# Designing a minibinder for the Phobosvirus tail terminator protein

An arginine, able to offer both a positive charge and a long aliphatic stem, marked the binding site on the tail terminator protein from Phobosvirus. It sat on a strand bordered by a helix and loops, facing a 73-residue minibinder. All structures and binding effects described here were computed, not measured.

Target sequence: MKPLRLRLQEAVTAVLESVPQTYGDTDTLAGHVFRGRAIFGDDDPLPMVCILEDVDEKLQTPTPVGGKSTKFPWTLLVQGFVEDDRLNPSDPAQVLMALVRQRLMQEVVKAQGSGPNRPPVSAAGQGPFGFGNVITEVRMSPGVVRPADEVNGKSYFWFKLTLEIVENGLDPFS

Starting binder: DEYNVNILFQDKKTGEILWKRIPISEEIKKELAELIKKGDEEGIKKVAKEILRKQGIDVDEIYYSQLQLAPSN

Folding the sequences together gives this model.
Amino acid sequence: MKPLRLRLQEAVTAVLESVPQTYGDTDTLAGHVFRGRAIFGDDDPLPMVCILEDVDEKLQTPTPVGGKSTKFPWTLLVQGFVEDDRLNPSDPAQVLMALVRQRLMQEVVKAQGSGPNRPPVSAAGQGPFGFGNVITEVRMSPGVVRPADEVNGKSYFWFKLTLEIVENGLDPFS
Amino acid sequence: DEYNVNILFQDKKTGEILWKRIPISEEIKKELAELIKKGDEEGIKKVAKEILRKQGIDVDEIYYSQLQLAPSN
Repeated sequence: MKPLRLRLQEAVTAVLESVPQTYGDTDTLAGHVFRGRAIFGDDDPLPMVCILEDVDEKLQTPTPVGGKSTKFPWTLLVQGFVEDDRLNPSDPAQVLMALVRQRLMQEVVKAQGSGPNRPPVSAAGQGPFGFGNVITEVRMSPGVVRPADEVNGKSYFWFKLTLEIVENGLDPFS
Repeated sequence: DEYNVNILFQDKKTGEILWKRIPISEEIKKELAELIKKGDEEGIKKVAKEILRKQGIDVDEIYYSQLQLAPSN
């Protein structure tokens, strides 16, 4: 039995695993995306992308939306680590961050095309990550690439992905 | 039933990219549907910015990207 927030994190993981990249020994980030890991070692694969929940509770302000549900912003921290380039160490992290952000926005938008005859998008089985009307807003920070430090021995990127979600507090597993 | 629009835009000051699902009245839905049928992209942009303005967004401080008309279901 999986609660809504875990199902959302799994869906974000699946999207991230589909990101094309050329820095590892695979064509995508499949097998290179982790949830809840703050520490990694030499045996972990590179490139590596980690999803963490933002711990700043001051930013969460629930709003009742009727019945047993509330609507609130829920923030994920997306971090990525890439092997340094010999001459310009953080350049690979810049590229991977762009690919990751691009793929996430492609999933959120799921464009039907353009032009005057666009069909309406059905809410059922649609919307960001396939969650229909559960997600009412998506925000993605611009992100930053940082050089290696004493905790992270490789250049890395991070950005915040905030989902405004509708959650039933009495039935979070529905 | 209620109708929604999905609007993608970017904050000029922060660089934050935003996608919002916003409920709209039947009157606004009919206006947008007619503009979309005509291919009036500037008219669509104008209505989208007005919708965002009513949401409290400073429409002079964003880059508008696209609008998608969607049923609420």

The binder's second strand paired with the target's strand through backbone hydrogen bonds, joining binder I17, W19 and R21 to target M140, V138 and T136, respectively. Binder E16 formed a salt bridge with that arginine, R139, and binder K20 formed one with target E137. Each mutant was made from, and compared with, the best design so far, called the reference.

## 1. W19V/I36L

The W19V/I36L mutant was predicted to bind far less tightly than the reference. Binder W19 had rested against target V108, P128, E137 and V138, whereas I36, in the first helix, had no regular target contact. The mutant could not be placed reliably. Valine probably covered too little of this largely nonpolar patch, although the two mutations were not separated.

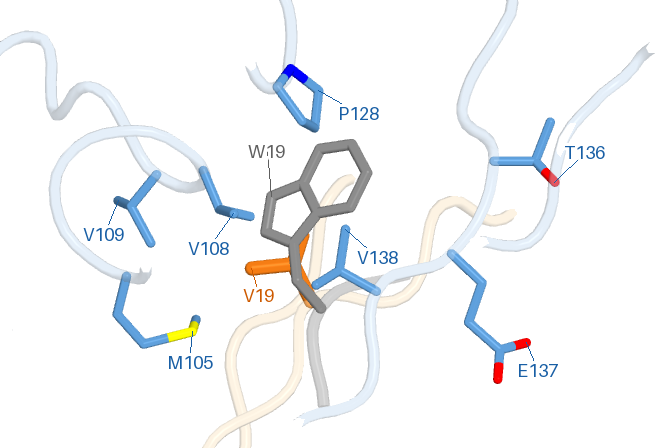
W19V laid onto the earlier pose near target V108, P128 and V138, with the old side chain gray, the new one orange and target residues blue. Here and below, any dashes link polar atoms that lie close in one sampled model; some don't hold up in repeat predictions, and the text doesn't count them.

## 2. R21P/Q68E

For R21P/Q68E, computed affinity fell sharply. Binder R21 had hydrogen-bonded to target N133 and the backbone of T136, while Q68, on the third strand, only grazed target V109 and Q112. No dependable binding mode emerged. Proline lacks a backbone NH and fits strands poorly, so it may have disrupted the pairing, though the added charge at 68 could also have mattered.

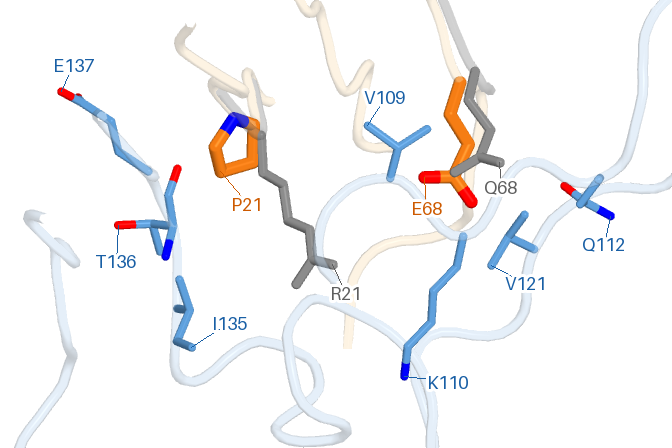
R21P/Q68E laid onto the earlier pose, with target V109, Q112 and T136.

## 3. L18I

What L18I did was greatly boost predicted binding. On the pairing strand, binder L18 had touched only target R139, but isoleucine lay against both E137 and R139. Its β-branched side chain favors strand geometry and plausibly fitted the stems of these charged residues better. This mutant became the reference.

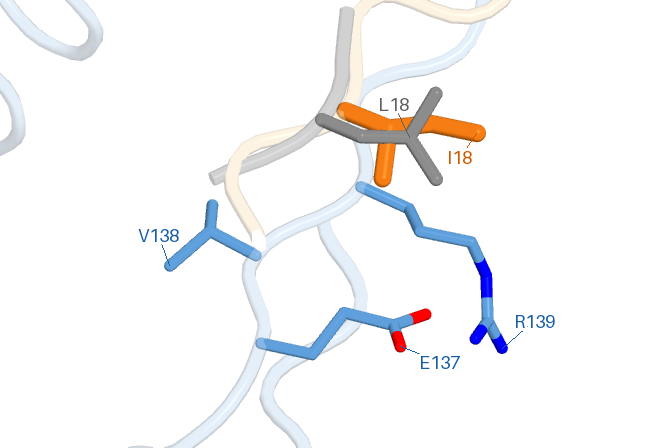
L18I beside target E137, V138 and R139.

## 4. E16K

The E16K mutant was expected to hold the target much more weakly than the new reference. In that reference, binder E16 only skirted target residues R139 to P142, without the starting salt bridge. With lysine, the complex could not be modelled with confidence. Losing a negative charge near R139 may have hurt, and adding a positive one could have brought repulsion.

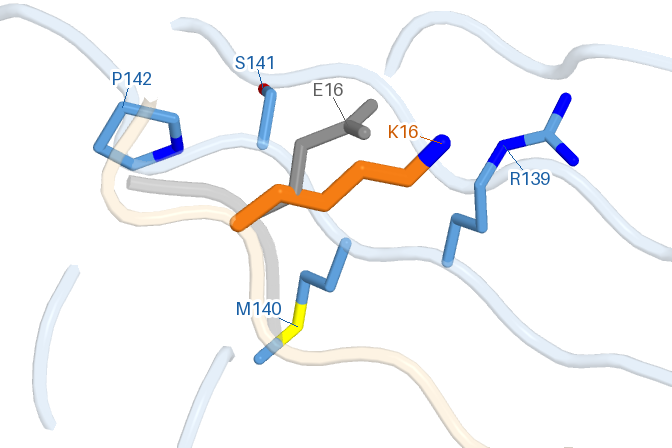
E16K laid onto the earlier pose, with target R139, M140, S141 and P142.

## 5. T14M/E16L

With T14M/E16L, predicted affinity dropped far below the reference. Binder T14, in the loop before the pairing strand, had brushed target P142, and E16 had lain loosely beside R139. The mutant had no reliable placement. Both mutations replaced polar groups with nonpolar ones, which may have suited this edge poorly, but their shares were unresolved.

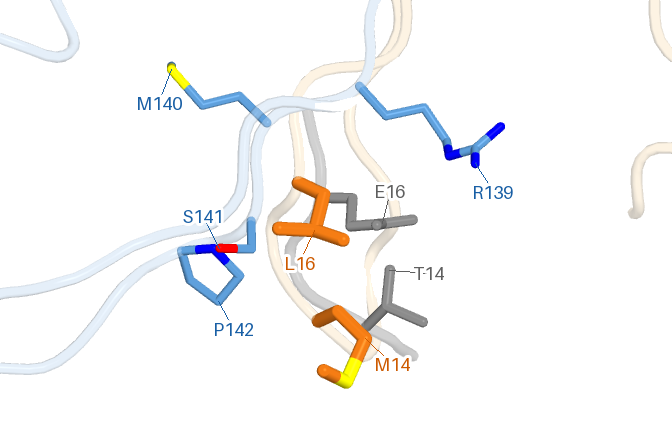
T14M/E16L laid onto the earlier pose near target R139 and P142.

## 6. E16K/I17L

E16K/I17L substantially reduced modelled binding. Binder I17 had leaned against M105 on the target's helix and hydrogen-bonded to the backbone of M140. The mutant's position on the target was uncertain. Because E16K alone had done similar damage, little could be inferred about leucine at 17.

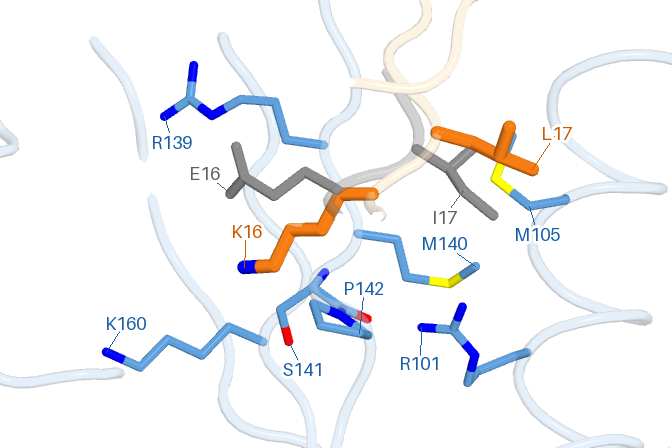
E16K/I17L laid onto the earlier pose, with target M105, R139 and M140.

## 7. E16A

The complex with the E16A mutant was predicted to be much weaker than the reference complex, and its arrangement was unreliable. Alanine brought neither bulk nor positive charge, so repulsion could not explain every loss at binder position 16. The carboxylate itself seemed useful near target R139, even where direct contact was slight.

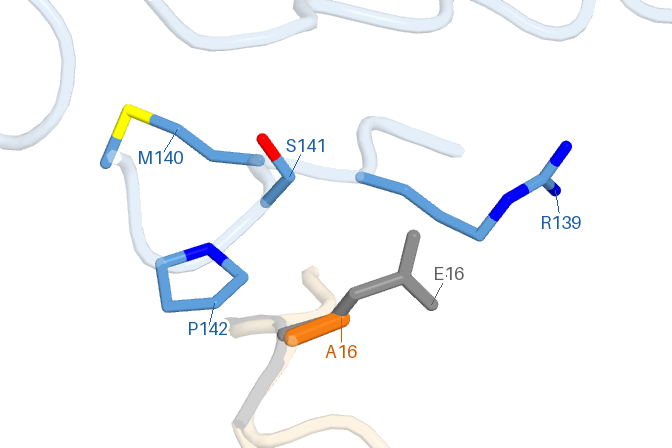
E16A near target R139, M140, S141 and P142.

## 8. I18M/R21K

Under I18M/R21K, computed affinity was greatly diminished. Binder I18 had spanned target E137 and R139, while R21 had hydrogen-bonded to N133 and the backbones of G132 and T136. No trustworthy complex was obtained. Methionine gave up β-branching and lysine gave up the guanidinium group, and either could have been responsible.

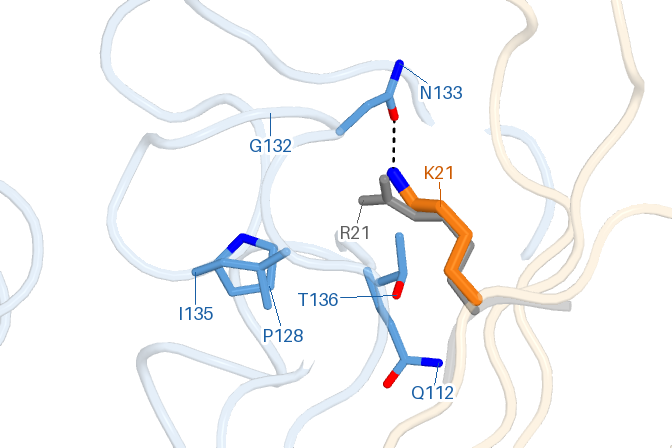
R21K near target G132, N133 and T136.

## 9. T14S/Q66S

T14S/Q66S increased predicted binding. Like the threonine before it, binder S14 only brushed target P142, and position 66, on the third strand, made no lasting target contact with either side chain. These contacts did not explain the gain, and neither mutation could be credited alone. Both were carried forward with L18I as the reference, in whose model binder E16 again formed a salt bridge with target R139.

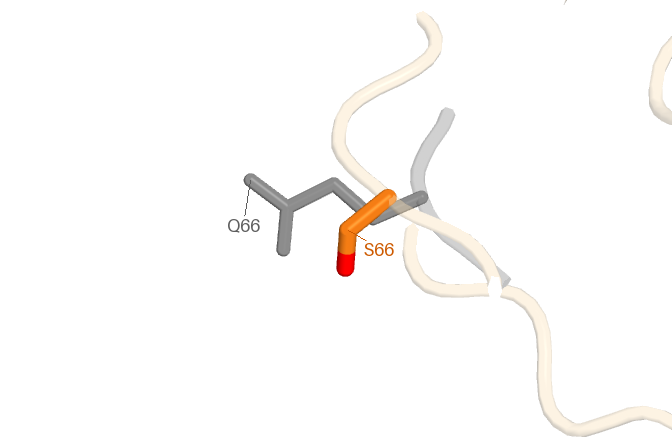
Q66S, with no target residue close enough to be drawn.

## 10. K49L/I51V

The K49L/I51V mutant was modelled as binding far less tightly than this reference. Both positions lay in the binder's second helix, without persistent target contact before or after. Nevertheless, the binder moved on the target, and its E16 gained contact with target M140. An indirect effect through the binder's fold was possible, but the contacts gave no clear cause.

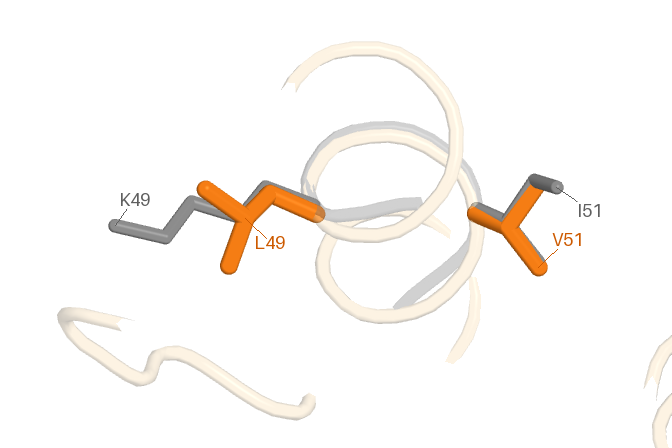
K49L/I51V, with the old binder laid onto the new pose and no target residue near enough to draw.

## 11. I17R

With I17R, expected affinity declined steeply. The binder's new arginine kept the contact with target M105 and the backbone bond to M140, but the binder settled in a different position. A long, charged side chain probably fitted beside this methionine less well than compact isoleucine did.

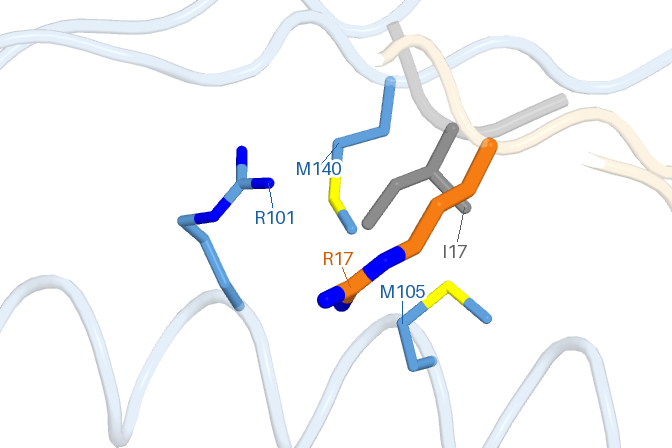
I17R with target R101, M105 and M140.

## 12. R21K/S72P

What R21K/S72P did was markedly weaken predicted binding. Binder K21 retained arginine's interactions with target N133 and T136, and loop position 72 had no consistent target contact as serine or proline. Binder L8 gained contact with target M105. These contacts did not account for the loss, and lysine was again accompanied by another mutation.

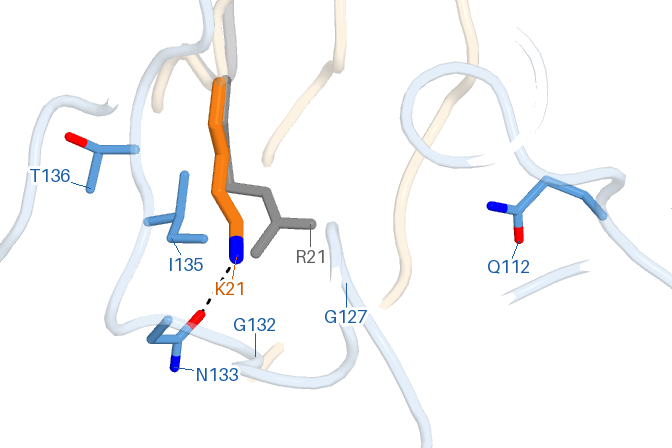
R21K near target G132, N133 and T136.

## 13. L8I/P71Q

The L8I/P71Q mutant was predicted to form a much looser complex than the reference. On the binder's first strand, L8 had touched target V109, and isoleucine reached M105 as well. Binder P71 had rested against target P120, a contact that glutamine lost. The binder also shifted, bringing its E16 against target M140 and its W19 against I135. Losing the proline pairing may have outweighed these additions, though neither mutation was tested alone.

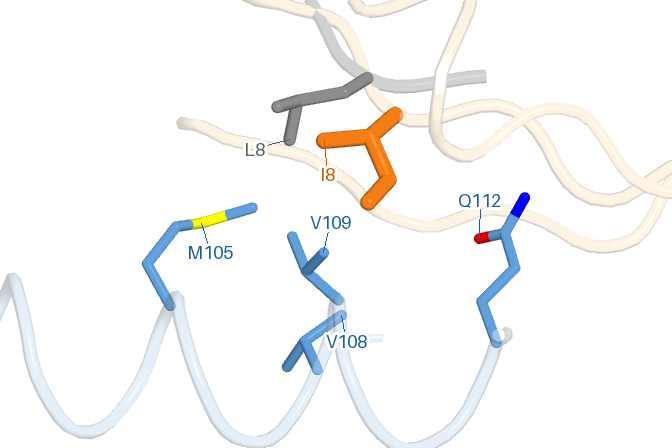
L8I with target M105, V108, V109 and Q112.

## 14. N6Y/E16Q

For N6Y/E16Q, computed affinity was lower than the reference's. Binder N6, on the first strand, had grazed target Q112, whereas tyrosine lay against V121. Binder Q16 still touched target R139 but could not form the salt bridge. Elsewhere, binder A70 met target R118, binder N73 hydrogen-bonded to target S122, and binder W19 lost contact with target T136. The decline was consistent with a need for negative charge at 16. It was milder than in the other mutants at that position, but glutamine's role could not be separated from tyrosine's.

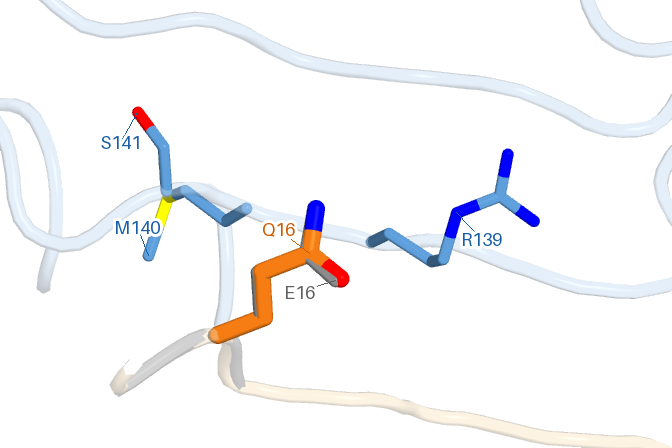
E16Q beside target R139, M140 and S141.

## 15. G15L

G15L cut modelled binding considerably. Binder G15, at the start of the pairing strand, had lightly touched target M140 and P142, and leucine grazed only P142. Binder N6 and W19 gained contact with target Q112, as did binder E16 with target M140, without any net benefit. Glycine may have allowed a backbone conformation out of the preceding loop that leucine strained.

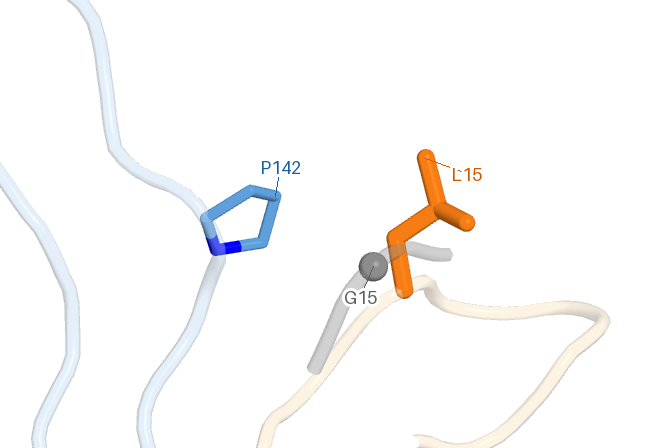
G15L near target P142.

## 16. R21Q

The R21Q mutant was expected to bind much less tightly than the reference. Binder Q21 kept the hydrogen bond to target N133, along with the backbone bond and packing at T136, so the contacts did not explain the result. This single mutation did show that the predictions preferred arginine here. Its reach and guanidinium group, absent from proline, lysine and glutamine alike, may have suited the target's loop.

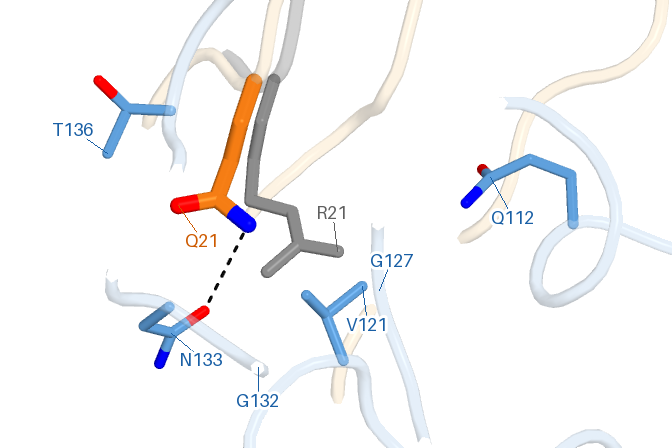
R21Q near target G132, N133 and T136.

## 17. W19Y/P71T

With W19Y/P71T, predicted affinity was severely reduced. Binder W19 had covered target V108, P128 and T136 to V138, while P71 had met target P120. The mutant could not be positioned with confidence. Tyrosine, like valine, may have been too small to replace the indole, but the simultaneous loss of proline left the cause open.

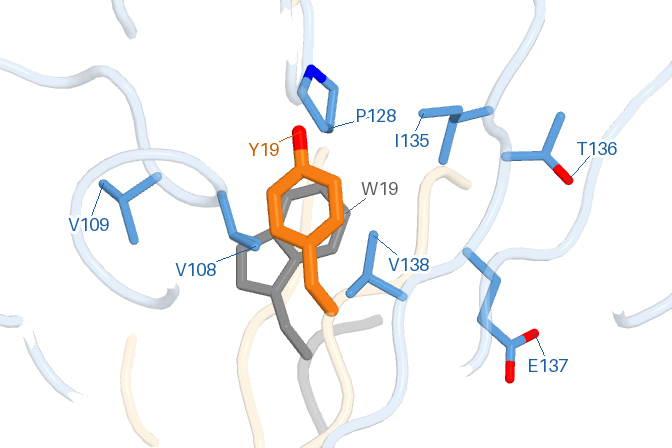
W19Y laid onto the earlier pose, with target V108, P128, E137 and V138.

## 18. I17F

What I17F did was greatly reduce computed binding. Binder F17 kept the backbone bond to target M140 but lay against R101 instead of M105, while binder E16 gained contact with target M140. Together with I17R, this suggested that the space beside M105 suited a compact aliphatic side chain better than a larger one.

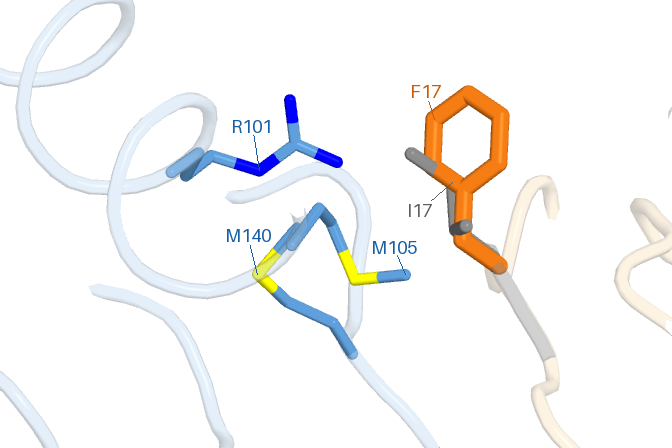
I17F with target R101, M105 and M140.

## What the predictions favored

The best design was the mutant from trial 9, which carried T14S/L18I/Q66S. It had a confidently modelled interface and was predicted to bind far better than the starting binder.

Final binder: DEYNVNILFQDKKSGEIIWKRIPISEEIKKELAELIKKGDEEGIKKVAKEILRKQGIDVDEIYYSSLQLAPSN

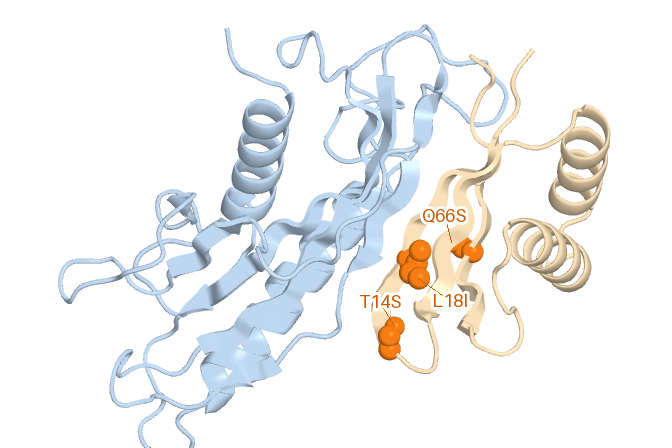
The final complex, with the target pale blue, the binder pale orange and the side chains that differ from the start shown as orange spheres.

The predictions favored a binder strand paired with target T136, V138 and M140, with positions 16 to 21 carrying the interface. Position 16 did best with a negative charge near target R139, position 17 with compact isoleucine against M105, and position 18 with β-branched isoleucine across E137 and R139. Position 19 appeared to need tryptophan's broad ring over target V108, P128 and V138, although it was never mutated alone. Binder K20 complemented target E137 but was not varied, and position 21 favored arginine beside target N133 and T136.

Outside that stretch, the best design kept glycine at 15 and nonpolar contacts from binder L8 and P71 to target V109 and P120. Its serines at 14 and 66 were supported only as a pair. The predictions argued against removing the charge at 16, adding bulk at 15 or 17, and replacing arginine at 21. They also cautioned against assuming that extra contacts meant tighter binding, or that mutations away from the interface were harmless.